Designing an antibody against an SH3 domain-containing protein

An aspartate sits in a loop of our target, an SH3 domain-containing protein from Chloroflexota, placing a negative charge beside a run of aromatic rings and prolines. Our binder, an antibody Fv, faces this surface. Every complex here is a computer model, and every outcome is a prediction drawn from it, not a measurement.

The target: MTSRFTVFVVADYQAPYPDPIQAKAGDIVVLHPEKKTDIQGWVWCSNSAGKSGWVPTKYIAAGGDRGKILHDYNAIELTVRVGETLTVHREESNFYWVENQKGQQGWVPVGNVERLKANQ

The starting design: VH: QVQLQQSGAELVKPGASVKISCKASGYDFDDYFMNWVKQRPGKGLEWIGQIFAMSGITNYNGKFKGKATLTADKSSSTAYMQFSSLTSEDSAVYFCAREIRGFPQRLAYWGQGTTLTVSS VL: DIQMTQTTSSLSASLGDRVSISCRASQDISRQLNWYQQKPDGTVKLLIHYASRLHSGVPSRFSGSGFGTDYSLTITNLEQEDIATYFCQQAKTLLPTFGAGTKLEIK

Predicted complex (target, then binder):
């Protein structure tokens, strides 16, 4: 069980993908490994509903050009501004899955936030 | 290898319009913000704006709203910046630059620059 | 808007020297600061990100430091290829801003 913690936004971030892939465990997706990215550990996937997005490779059991999603997953990112406080729920490959004070959730790059230091 | 190849130098009259191109290769053009930067001698660098080709999302420096229009052609992997109502203050070198995925405004790849001269 | 100031517009140094280039922000930028090198032919390269982290492929004689509003780029063992103009850039907001640049010459 991953402990939750609080971060502050220290640099603005604009989410680039407005309606990316969502998947349930057991879903079959098409893999696009030829699509390049700067960050290791992600693969571009598409589904039968026409949605696409980056999925952590460890969330997929690959078989050829298709894969089975192993965990419920949402590729949505969150637009954030300096001064916001976010709750971090989990981390994957340089992104945090966060929740803002309005209850909206999404991925935010680790470099755009700073962790609250615990009391000594 | 990531390359950004910009269109050639432009000599234009005040009041004209011009369109500068930036052709990308070596990466998936659709997945990155393309940024545009103005450089005048002795004035340093000014960020103009950015575009995410997949969604068409743009962010502009307010100073350049109404002056510059950013577009992208996904099929040719080419970003464009169009200026209107040119004045001598628009004479500069203009760069396109790509950021690293997950690191906003970390401009790791730059085009060679396009010199624009506005002369009566 | 966050203004970035490089008060030194040019400086001269000898091969092998250690030089430092200063950059000041008009407000705290939480180390969201990048350094760029522009060679005389106009080509631009990223050197440093997050104030002190070296970009891939950049020689270790380059280093960055600072916090809050005050930052610097340091070059040790200055080489001929280091002739360039150096720009700082804040990346704290969606309106990034740059310093005016510091031109480094070898005497």
């Amino acid at each position: 069980m991953t402990s939750r913690f609080t971060v502050f936004v220290v640099a603005d971030y604009q989410a680039p993908y407005p309606d990316p892939i969502q998947a349930k465990a057991g879903d079959i997706v098409v893999l696009h490994p030829e699509k390049k990215t700067d960050i290791q550990g992600w693969v571009w996937c598409s589904n039968s509903a026409g949605k696409s997005g980056w999925v952590p490779t460890k969330y997929i059991a690959a078989g050829g050009d298709r894969g089975k999603i192993l965990h419920d997953y949402n590729a949505i990112e969150l637009t954030v501004r300096v001064g916001e406080t976010l709750t971090v729920h989990r981390e994957e490959s340089n992104f945090y899955w966060v929740e803002n004070q309005k209850g909206q959730q999404g991925w935010v790059p680790v470099g755009n936030v700073e962790r609250l230091k615990a009391n000594q | 290898q990531v390359q950004l190849q910009q269109s050639g130098a432009e000599l234009v009259k005040p009041g004209a319009s011009v369109k500068i191109s930036c052709k990308a290769s070596g990466y998936d053009f659709d997945d990155y913000f393309m940024n545009w930067v103005k450089q005048r001698p002795g004035k340093g660098l000014e960020w103009i704006g950015q575009i995410f080709a997949m969604s068409g999302i743009t962010n502009y420096n307010g100073k350049f709203k109404g002056k510059a229009t950013l577009t992208a052609d996904k099929s040719s992997s080419t970003a464009y910046m169009q200026f209107s109502s040119l004045t001598s203050e628009d004479s500069a070198v203009y760069f396109c630059a790509r950021e690293i995925r997950g690191f906003p405004q970390r401009l790791a790849y730059w085009g060679q620059g396009t010199t624009l001269t506005v002369s009566s | 808007d966050i203004q970035m100031t490089q008060t030194t517009s040019s400086l001269s140094a000898s091969l092998g020297d250690r030089v430092s280039i200063s950059c000041r922000a008009s407000q705290d930028i939480s180390r969201q600061l990048n350094w760029y090198q522009q060679k005389p032919d106009g080509t631009v390269k990223l050197l440093i990100h997050y104030a002190s982290r070296l970009h891939s492929g950049v020689p270790s004689r380059f280093s960055g430091s600072g916090f809050g509003t005050d930052y610097s780029l340091t070059i040790t063992n200055l080489e001929q290829e280091d002739i360039a103009t150096y720009f700082c850039q804040q990346a704290k907001t969606l309106l990034p801003t740059f310093g005016a640049g510091t031109k480094l010459e070898i005497k």

Numbering runs sequentially along each chain, not by an antibody scheme. Antibody residues carry VH or VL, and residues without that label, such as our aspartate, Asp38, are the target's. Each design is built on and compared with the template, the best design so far.

1. We begin with VH Arg98 to Lys and VL Thr93 to Ser. The arginine forms a salt bridge with Asp38, and the threonine grazes Asp12. The calculation strongly disfavors the pair. No reliable binding arrangement emerges, and the contacts do not explain why such conservative substitutions cost so much.

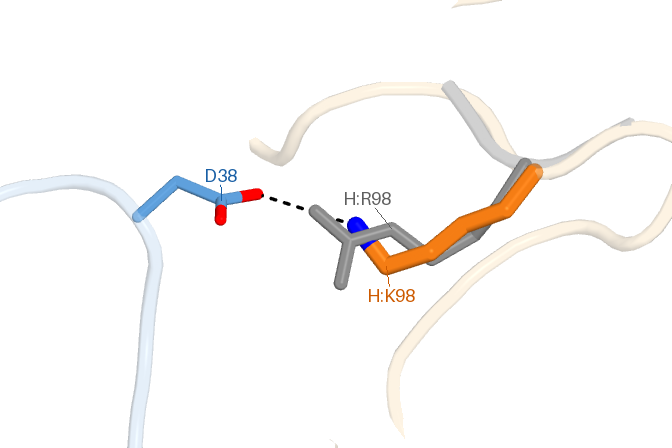
VH Arg98 to Lys beside Asp38, with the old side chain gray, the new one orange and the target blue. Throughout, dashed lines are the polar contacts of just the one model drawn; some don't hold up in repeat predictions, and the text doesn't count them.

2. Next come VL Lys92 to Ala and VL Leu94 to Ile. Both old residues hydrogen-bond to Asp12 through their backbones; the lysine also touches Val82, and the leucine Asp12 and Gln14. By the model, binding is about equally likely, and the template stays. The Val82 and Gln14 contacts go while both hydrogen bonds survive, suggesting that the backbone matters more here.

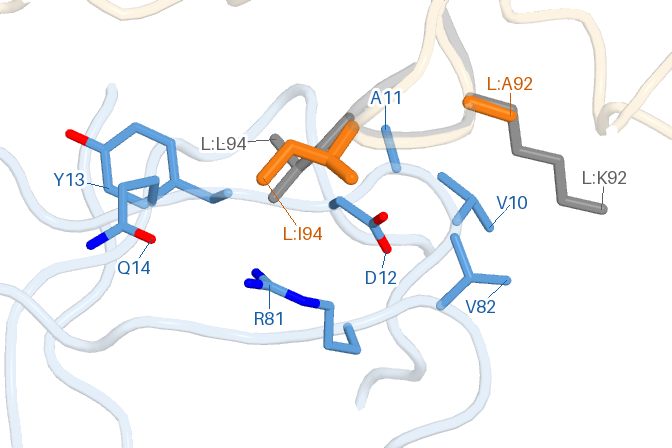
VL Lys92 to Ala and VL Leu94 to Ile near Asp12, Gln14 and Val82.

3. This design combines VH Asp28 to Pro, VH Ser55 to Asn, VH Phe103 to Tyr and VL Ser30 to Gly. The first two originally hydrogen-bond to the backbones of Lys36 and Pro16, respectively; the third brushes Asn94, and the fourth touches Val10. Binding becomes far less likely, by the model. The antibody has no dependable placement, possibly because those hydrogen bonds are disturbed.

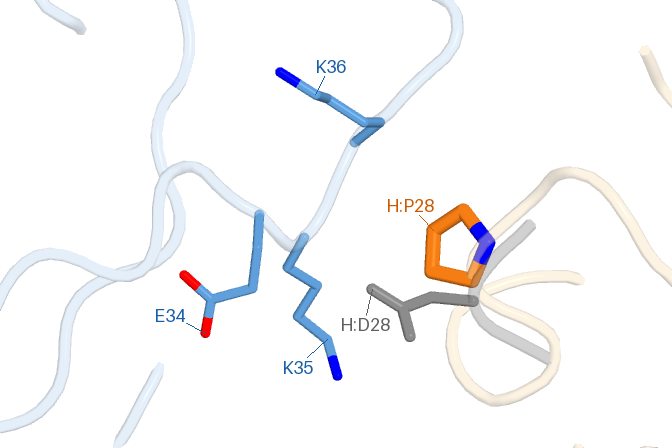
VH Asp28 to Pro near Glu34, Lys35 and Lys36.

4. Now take VH Phe52 to Ile, VH Ile57 to Val, VH Gly102 to Val and VL Lys92 to Tyr. The phenylalanine lies against Pro16 and Tyr17, the lysine against Val82, and the others make only glancing contact. The set is heavily disfavored by the calculation. VH Val102 reaches Ile39 and Phe95, VH Val57 Gln14, and VL Tyr92 Val10. However, VH Ile52 misses Tyr17 and VH Arg101 stops packing against Asp38, losses that may outweigh the gains.

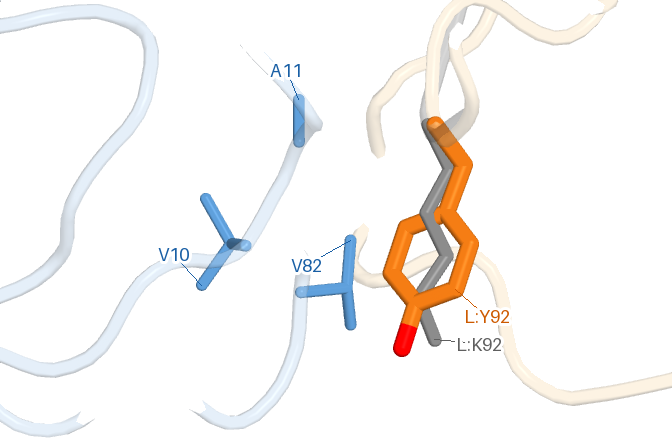
VL Lys92 to Tyr near Val10, Ala11 and Val82.

5. VH Phe52 to Leu and VH Arg98 to Tyr replace the ring on Pro16 and Tyr17 and the charge paired with Asp38. This design is less likely to bind, by the model. Leucine keeps only Pro16, tyrosine finds no lasting partner, and contacts in CDR-H1 rearrange. Losing the aromatic contact with Tyr17 plausibly contributes.

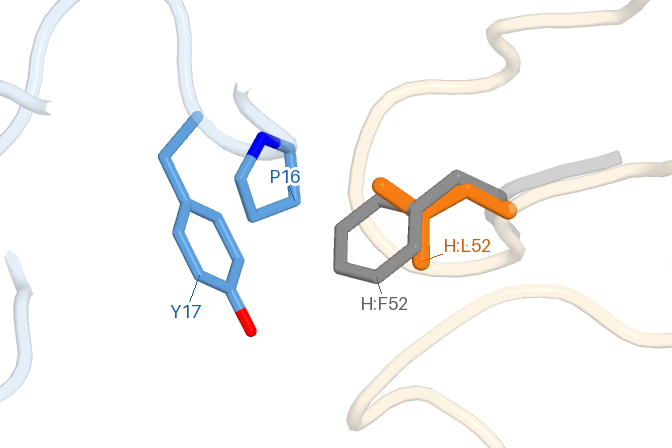
VH Phe52 to Leu beside Pro16 and Tyr17.

6. Consider VH Phe33 to Trp with VH Gly102 to Ile. The phenylalanine rests on Pro16, while the glycine skims a patch including Ile39, Phe95 and Pro109. The calculation favors this design, and it becomes the template. Tryptophan keeps Pro16 and isoleucine packs against all three patch residues, although VL Gln32 loses a hydrogen bond to Gly111. Covering this hydrophobic patch probably helps, but neither substitution is tested alone, and valine there does not rescue design 4.

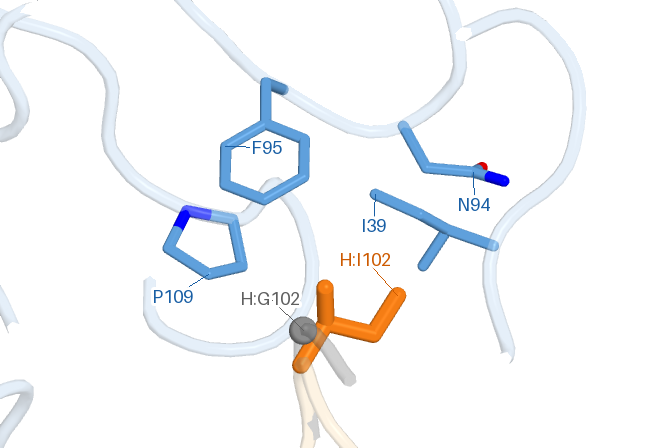
VH Gly102 to Ile among Ile39, Asn94, Phe95 and Pro109.

7. Here we have VH Tyr32 to Lys, VH Ser55 to Asp, VH Ile100 to Phe and VL Leu94 to Phe. The tyrosine hydrogen-bonds to Asp38, which the isoleucine also touches; the serine meets Pro18, and the leucine Asp12. By the model, the result is much less likely to bind. No credible complex appears, perhaps because the close fit around Asp38 is disrupted.

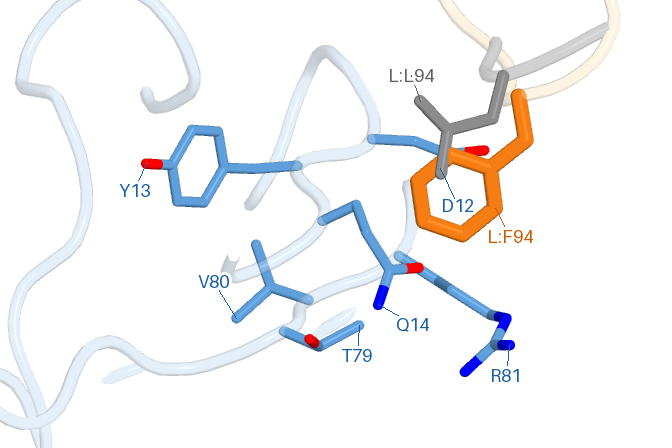
VL Leu94 to Phe near Asp12, Gln14 and Arg81.

8. The substitutions are VH Phe52 to Leu, VH Arg101 to Phe, VH Pro104 to Leu and VL Leu94 to Gly. The arginine bonds to Tyr13, Asp38 and Glu77; the old phenylalanine covers Pro16 and Tyr17, the proline Tyr13, and the old leucine Asp12. They are strongly disfavored by the calculation. The docking is uncertain, but phenylalanine cannot reproduce arginine's salt bridge to Glu77, a likely cost.

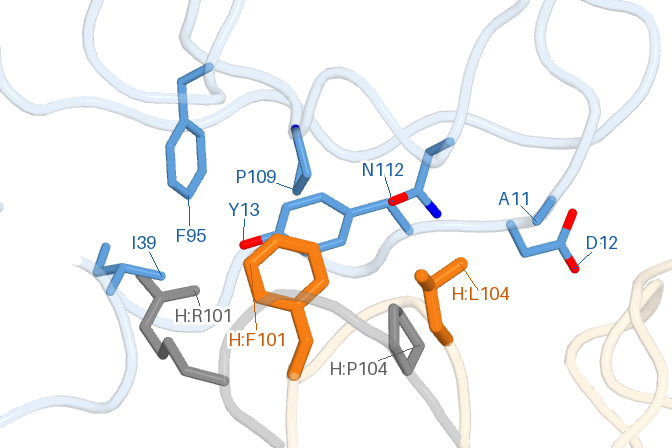
VH Arg101 to Phe and VH Pro104 to Leu, overlaid on the template's pose, near Tyr13, Ile39 and Phe95.

9. VH Ser55 to Asp and VH Pro104 to Leu join VL Lys92 to Arg and VL Leu94 to Ile. The outgoing residues touch Pro18, Tyr13, Val82 and Asp12, respectively. Modelled binding is far less likely, with no trustworthy orientation. Since design 2 tolerates VL Ile94, suspicion falls on the others, including the loss of a proline that may shape CDR-H3.

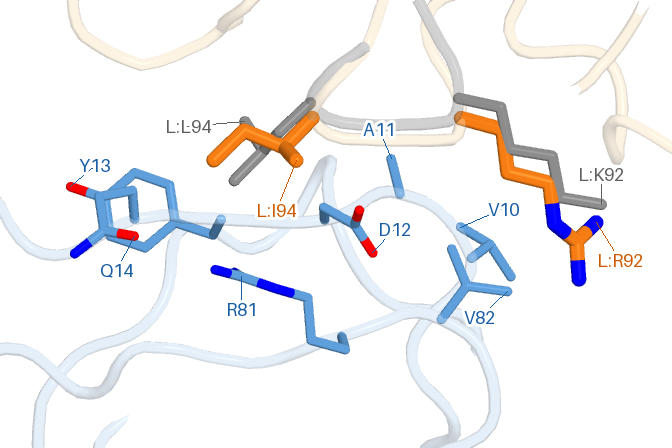
VL Lys92 to Arg and VL Leu94 to Ile near Asp12, Gln14 and Val82.

10. We turn to VH Met54 to Tyr, VH Asn59 to Thr, VL Gln32 to Phe and VL Lys92 to Ala. The methionine contacts Tyr17 and Trp44, the asparagine grazes Gln14, the glutamine touches Ala11, and the lysine Val82. This combination is more likely to bind, by the model, and all four carry forward. Tyrosine keeps both aromatic partners, threonine hydrogen-bonds to Gln14, phenylalanine covers Val10 and Ala11, and alanine retains only the backbone bond to Asp12. The new rings may improve packing enough to offset two lost links to Asp38: the VH Arg98 salt bridge and one hydrogen bond from VH Tyr32.

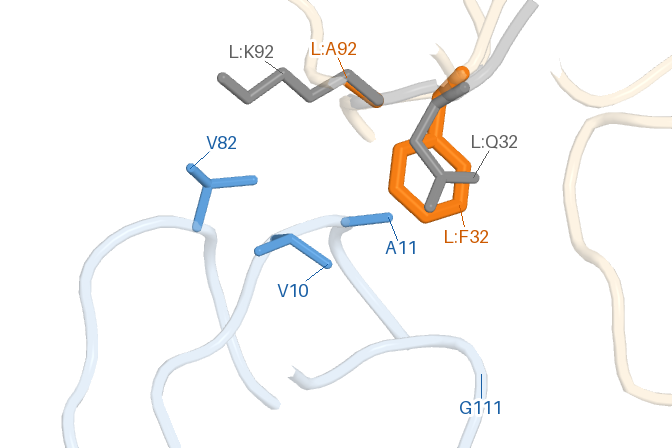
VL Lys92 to Ala and VL Gln32 to Phe near Val10, Ala11, Val82 and Gly111.

11. VH Asp30 to Thr comes with the reversal VH Thr59 to Asn. The aspartate lightly touches Tyr17 and Lys35, and the outgoing threonine bonds to Gln14. The calculation has no real preference, so the template stands. VH Thr30 hydrogen-bonds to Lys35 and VH Asn59 now bonds to Gln14, suggesting that either polar side chain serves at VH position 59.

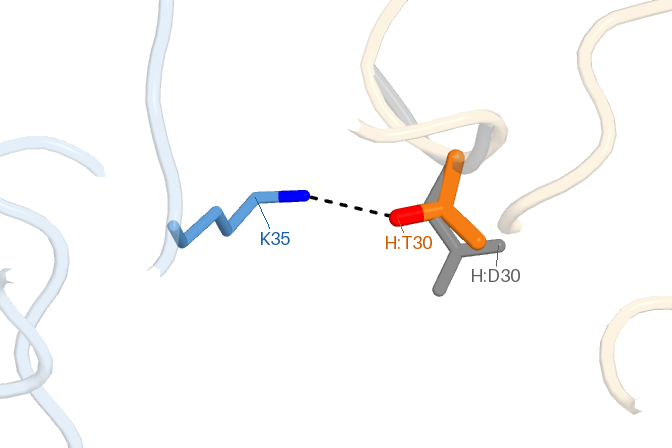
VH Asp30 to Thr beside Lys35.

12. Next are VH Tyr32 to Arg, VH Ser55 to Trp, VH Thr59 to Asp and VH Pro104 to Leu, at positions contacting Asp38, Pro18, Gln14 and Tyr13, respectively. The calculation disfavors them by a wide margin and yields no convincing complex. Tryptophan may crowd Pro18, and a positive charge offered to Asp38 apparently cannot compensate.

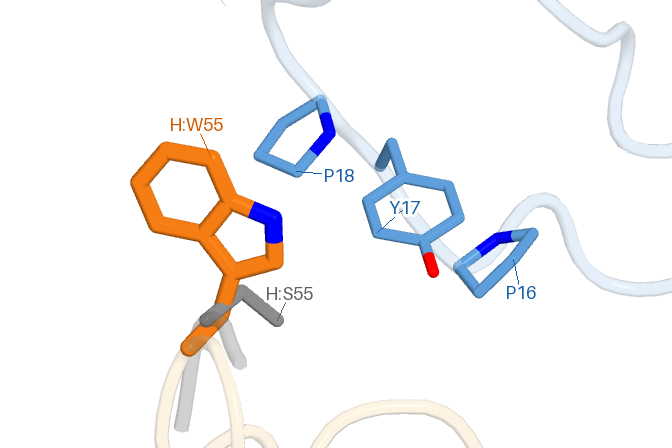
VH Ser55 to Trp near Pro16, Tyr17 and Pro18.

13. This design carries VH Tyr32 to Trp, VH Arg98 to Lys, VH Arg101 to Glu and VL Ser30 to Trp. The three old VH residues border Asp38, VH Arg101 also pairs with Glu77, and the serine brushes Val10. It is much less likely to bind, by the model. Its placement is unresolved, but glutamate near two target acids would plausibly be repelled.

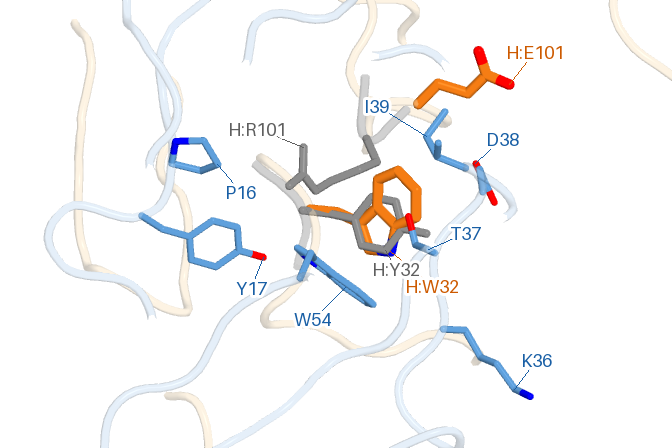
VH Arg101 to Glu and VH Tyr32 to Trp near Tyr17, Asp38 and Ile39.

14. Take VH Asp28 to Tyr, VH Ile100 to His, VH Arg101 to Gly and VL Thr93 to Glu. The aspartate touches Lys35, the isoleucine Asp38, and the threonine, faintly, Asp12; the arginine engages Tyr13, Asp38, Ile39 and Glu77. The set is sharply disfavored by the calculation. Glycine holds none of arginine's partners, probably the main cost. Histidine only grazes Asp38, and VH Asp31 loses its hydrogen bonds to target Tyr17 and Trp54.

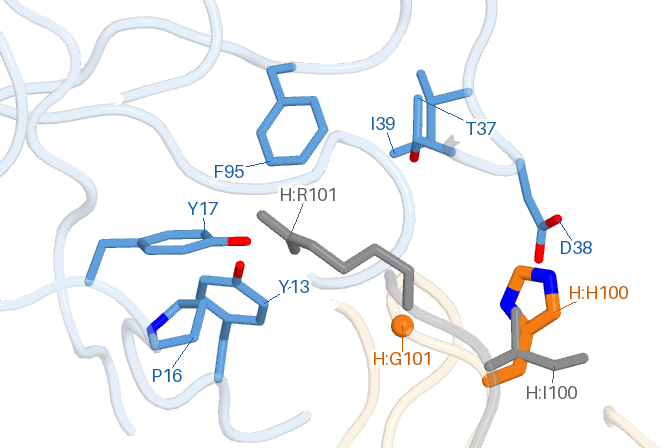
VH Arg101 to Gly and VH Ile100 to His near Tyr13, Asp38 and Ile39.

15. VH Trp33 to Tyr and VH Arg98 to Lys accompany VL Ala91 to Phe and VL Thr93 to Lys. The tryptophan spans Gln14 and Pro16; the others just reach Asp38, Ala11 and Asp12, respectively. By the model, binding is far less likely. VL Lys93 gains Val82, but tyrosine gives up Gln14 and VH Ile102 leaves Phe95, so looser packing may be responsible.

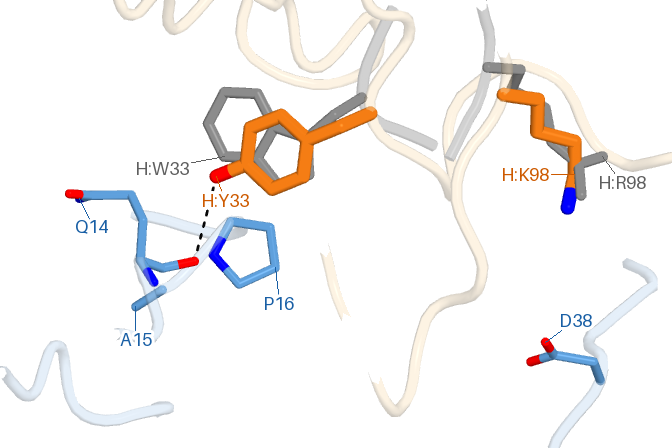
VH Trp33 to Tyr and VH Arg98 to Lys near Gln14, Pro16 and Asp38.

16. Now come VH Phe52 to Met, VH Ile57 to Met, VL Ala92 to Trp and VL Thr93 to Lys. The old VH pair covers Pro16 through Pro18, and the VL pair lies at Asp12. The calculation strongly disfavors this design and cannot place it reliably. Flexible methionines may fit the proline-rich loop less well.

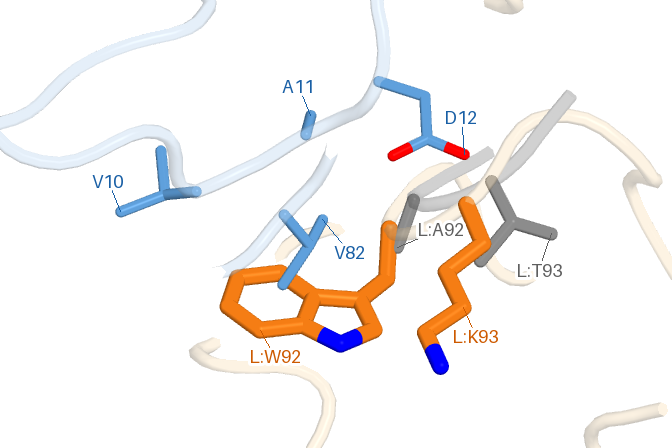
VL Ala92 to Trp and VL Thr93 to Lys near Val10, Asp12 and Val82.

17. We combine VH Asp28 to Asn, VH Phe52 to Ala, VL Phe32 to Leu and VL Tyr50 to Gln. The aspartate touches Lys35, the VH ring Pro16 and Tyr17, and VL Phe32 Val10 and Ala11; the tyrosine has no consistent partner. The outcome is a design far less likely to bind, by the model. No clear arrangement results, possibly because two contacting rings disappear together.

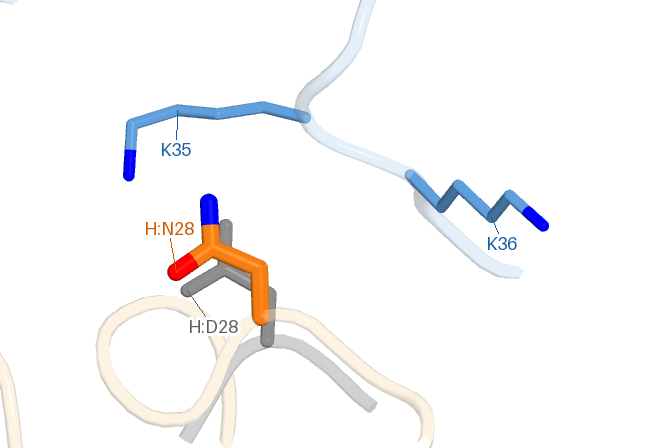
VH Asp28 to Asn beside Lys35 and Lys36.

The best overall is design 10, carrying VH Trp33, VH Tyr54, VH Thr59, VH Ile102, VL Phe32 and VL Ala92. By the model it is far more likely to bind than the start, though confidence in its interface is only moderate.

Its sequence: VH: QVQLQQSGAELVKPGASVKISCKASGYDFDDYWMNWVKQRPGKGLEWIGQIFAYSGITTYNGKFKGKATLTADKSSSTAYMQFSSLTSEDSAVYFCAREIRIFPQRLAYWGQGTTLTVSS VL: DIQMTQTTSSLSASLGDRVSISCRASQDISRFLNWYQQKPDGTVKLLIHYASRLHSGVPSRFSGSGFGTDYSLTITNLEQEDIATYFCQQAATLLPTFGAGTKLEIK

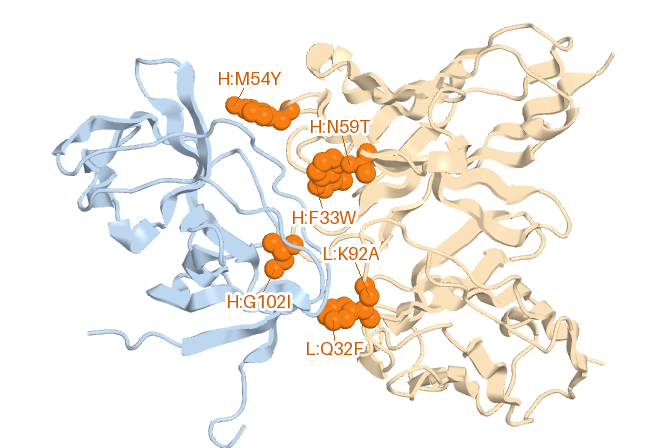
The final complex, with the target pale blue, the binder pale orange and side chains that differ from the start as orange spheres.

So what does this target want? The predictions favor a polar center, with VH Arg101 linking Tyr13, Asp38 and Glu77, and VH Tyr32 and VH Ile100 against Asp38. Around it they favor hydrophobic cover: aromatic rings at VH positions 33, 52 and 54 along Pro16 and Tyr17, isoleucine at VH position 102 on Ile39 and Phe95, and phenylalanine at VL position 32 over Val10 and Ala11. VL positions 92 and 94 hold Asp12 through their backbones and accept some side-chain variation.

The predictions argue against replacing VH Arg101, VH Phe52, VH Tyr32, VH Pro104 or the small VH Ser55, and for caution even at the lightly engaged VH Arg98 and VL Thr93. Every design altering these is disfavored, although always with other substitutions present, so each position's share remains an inference.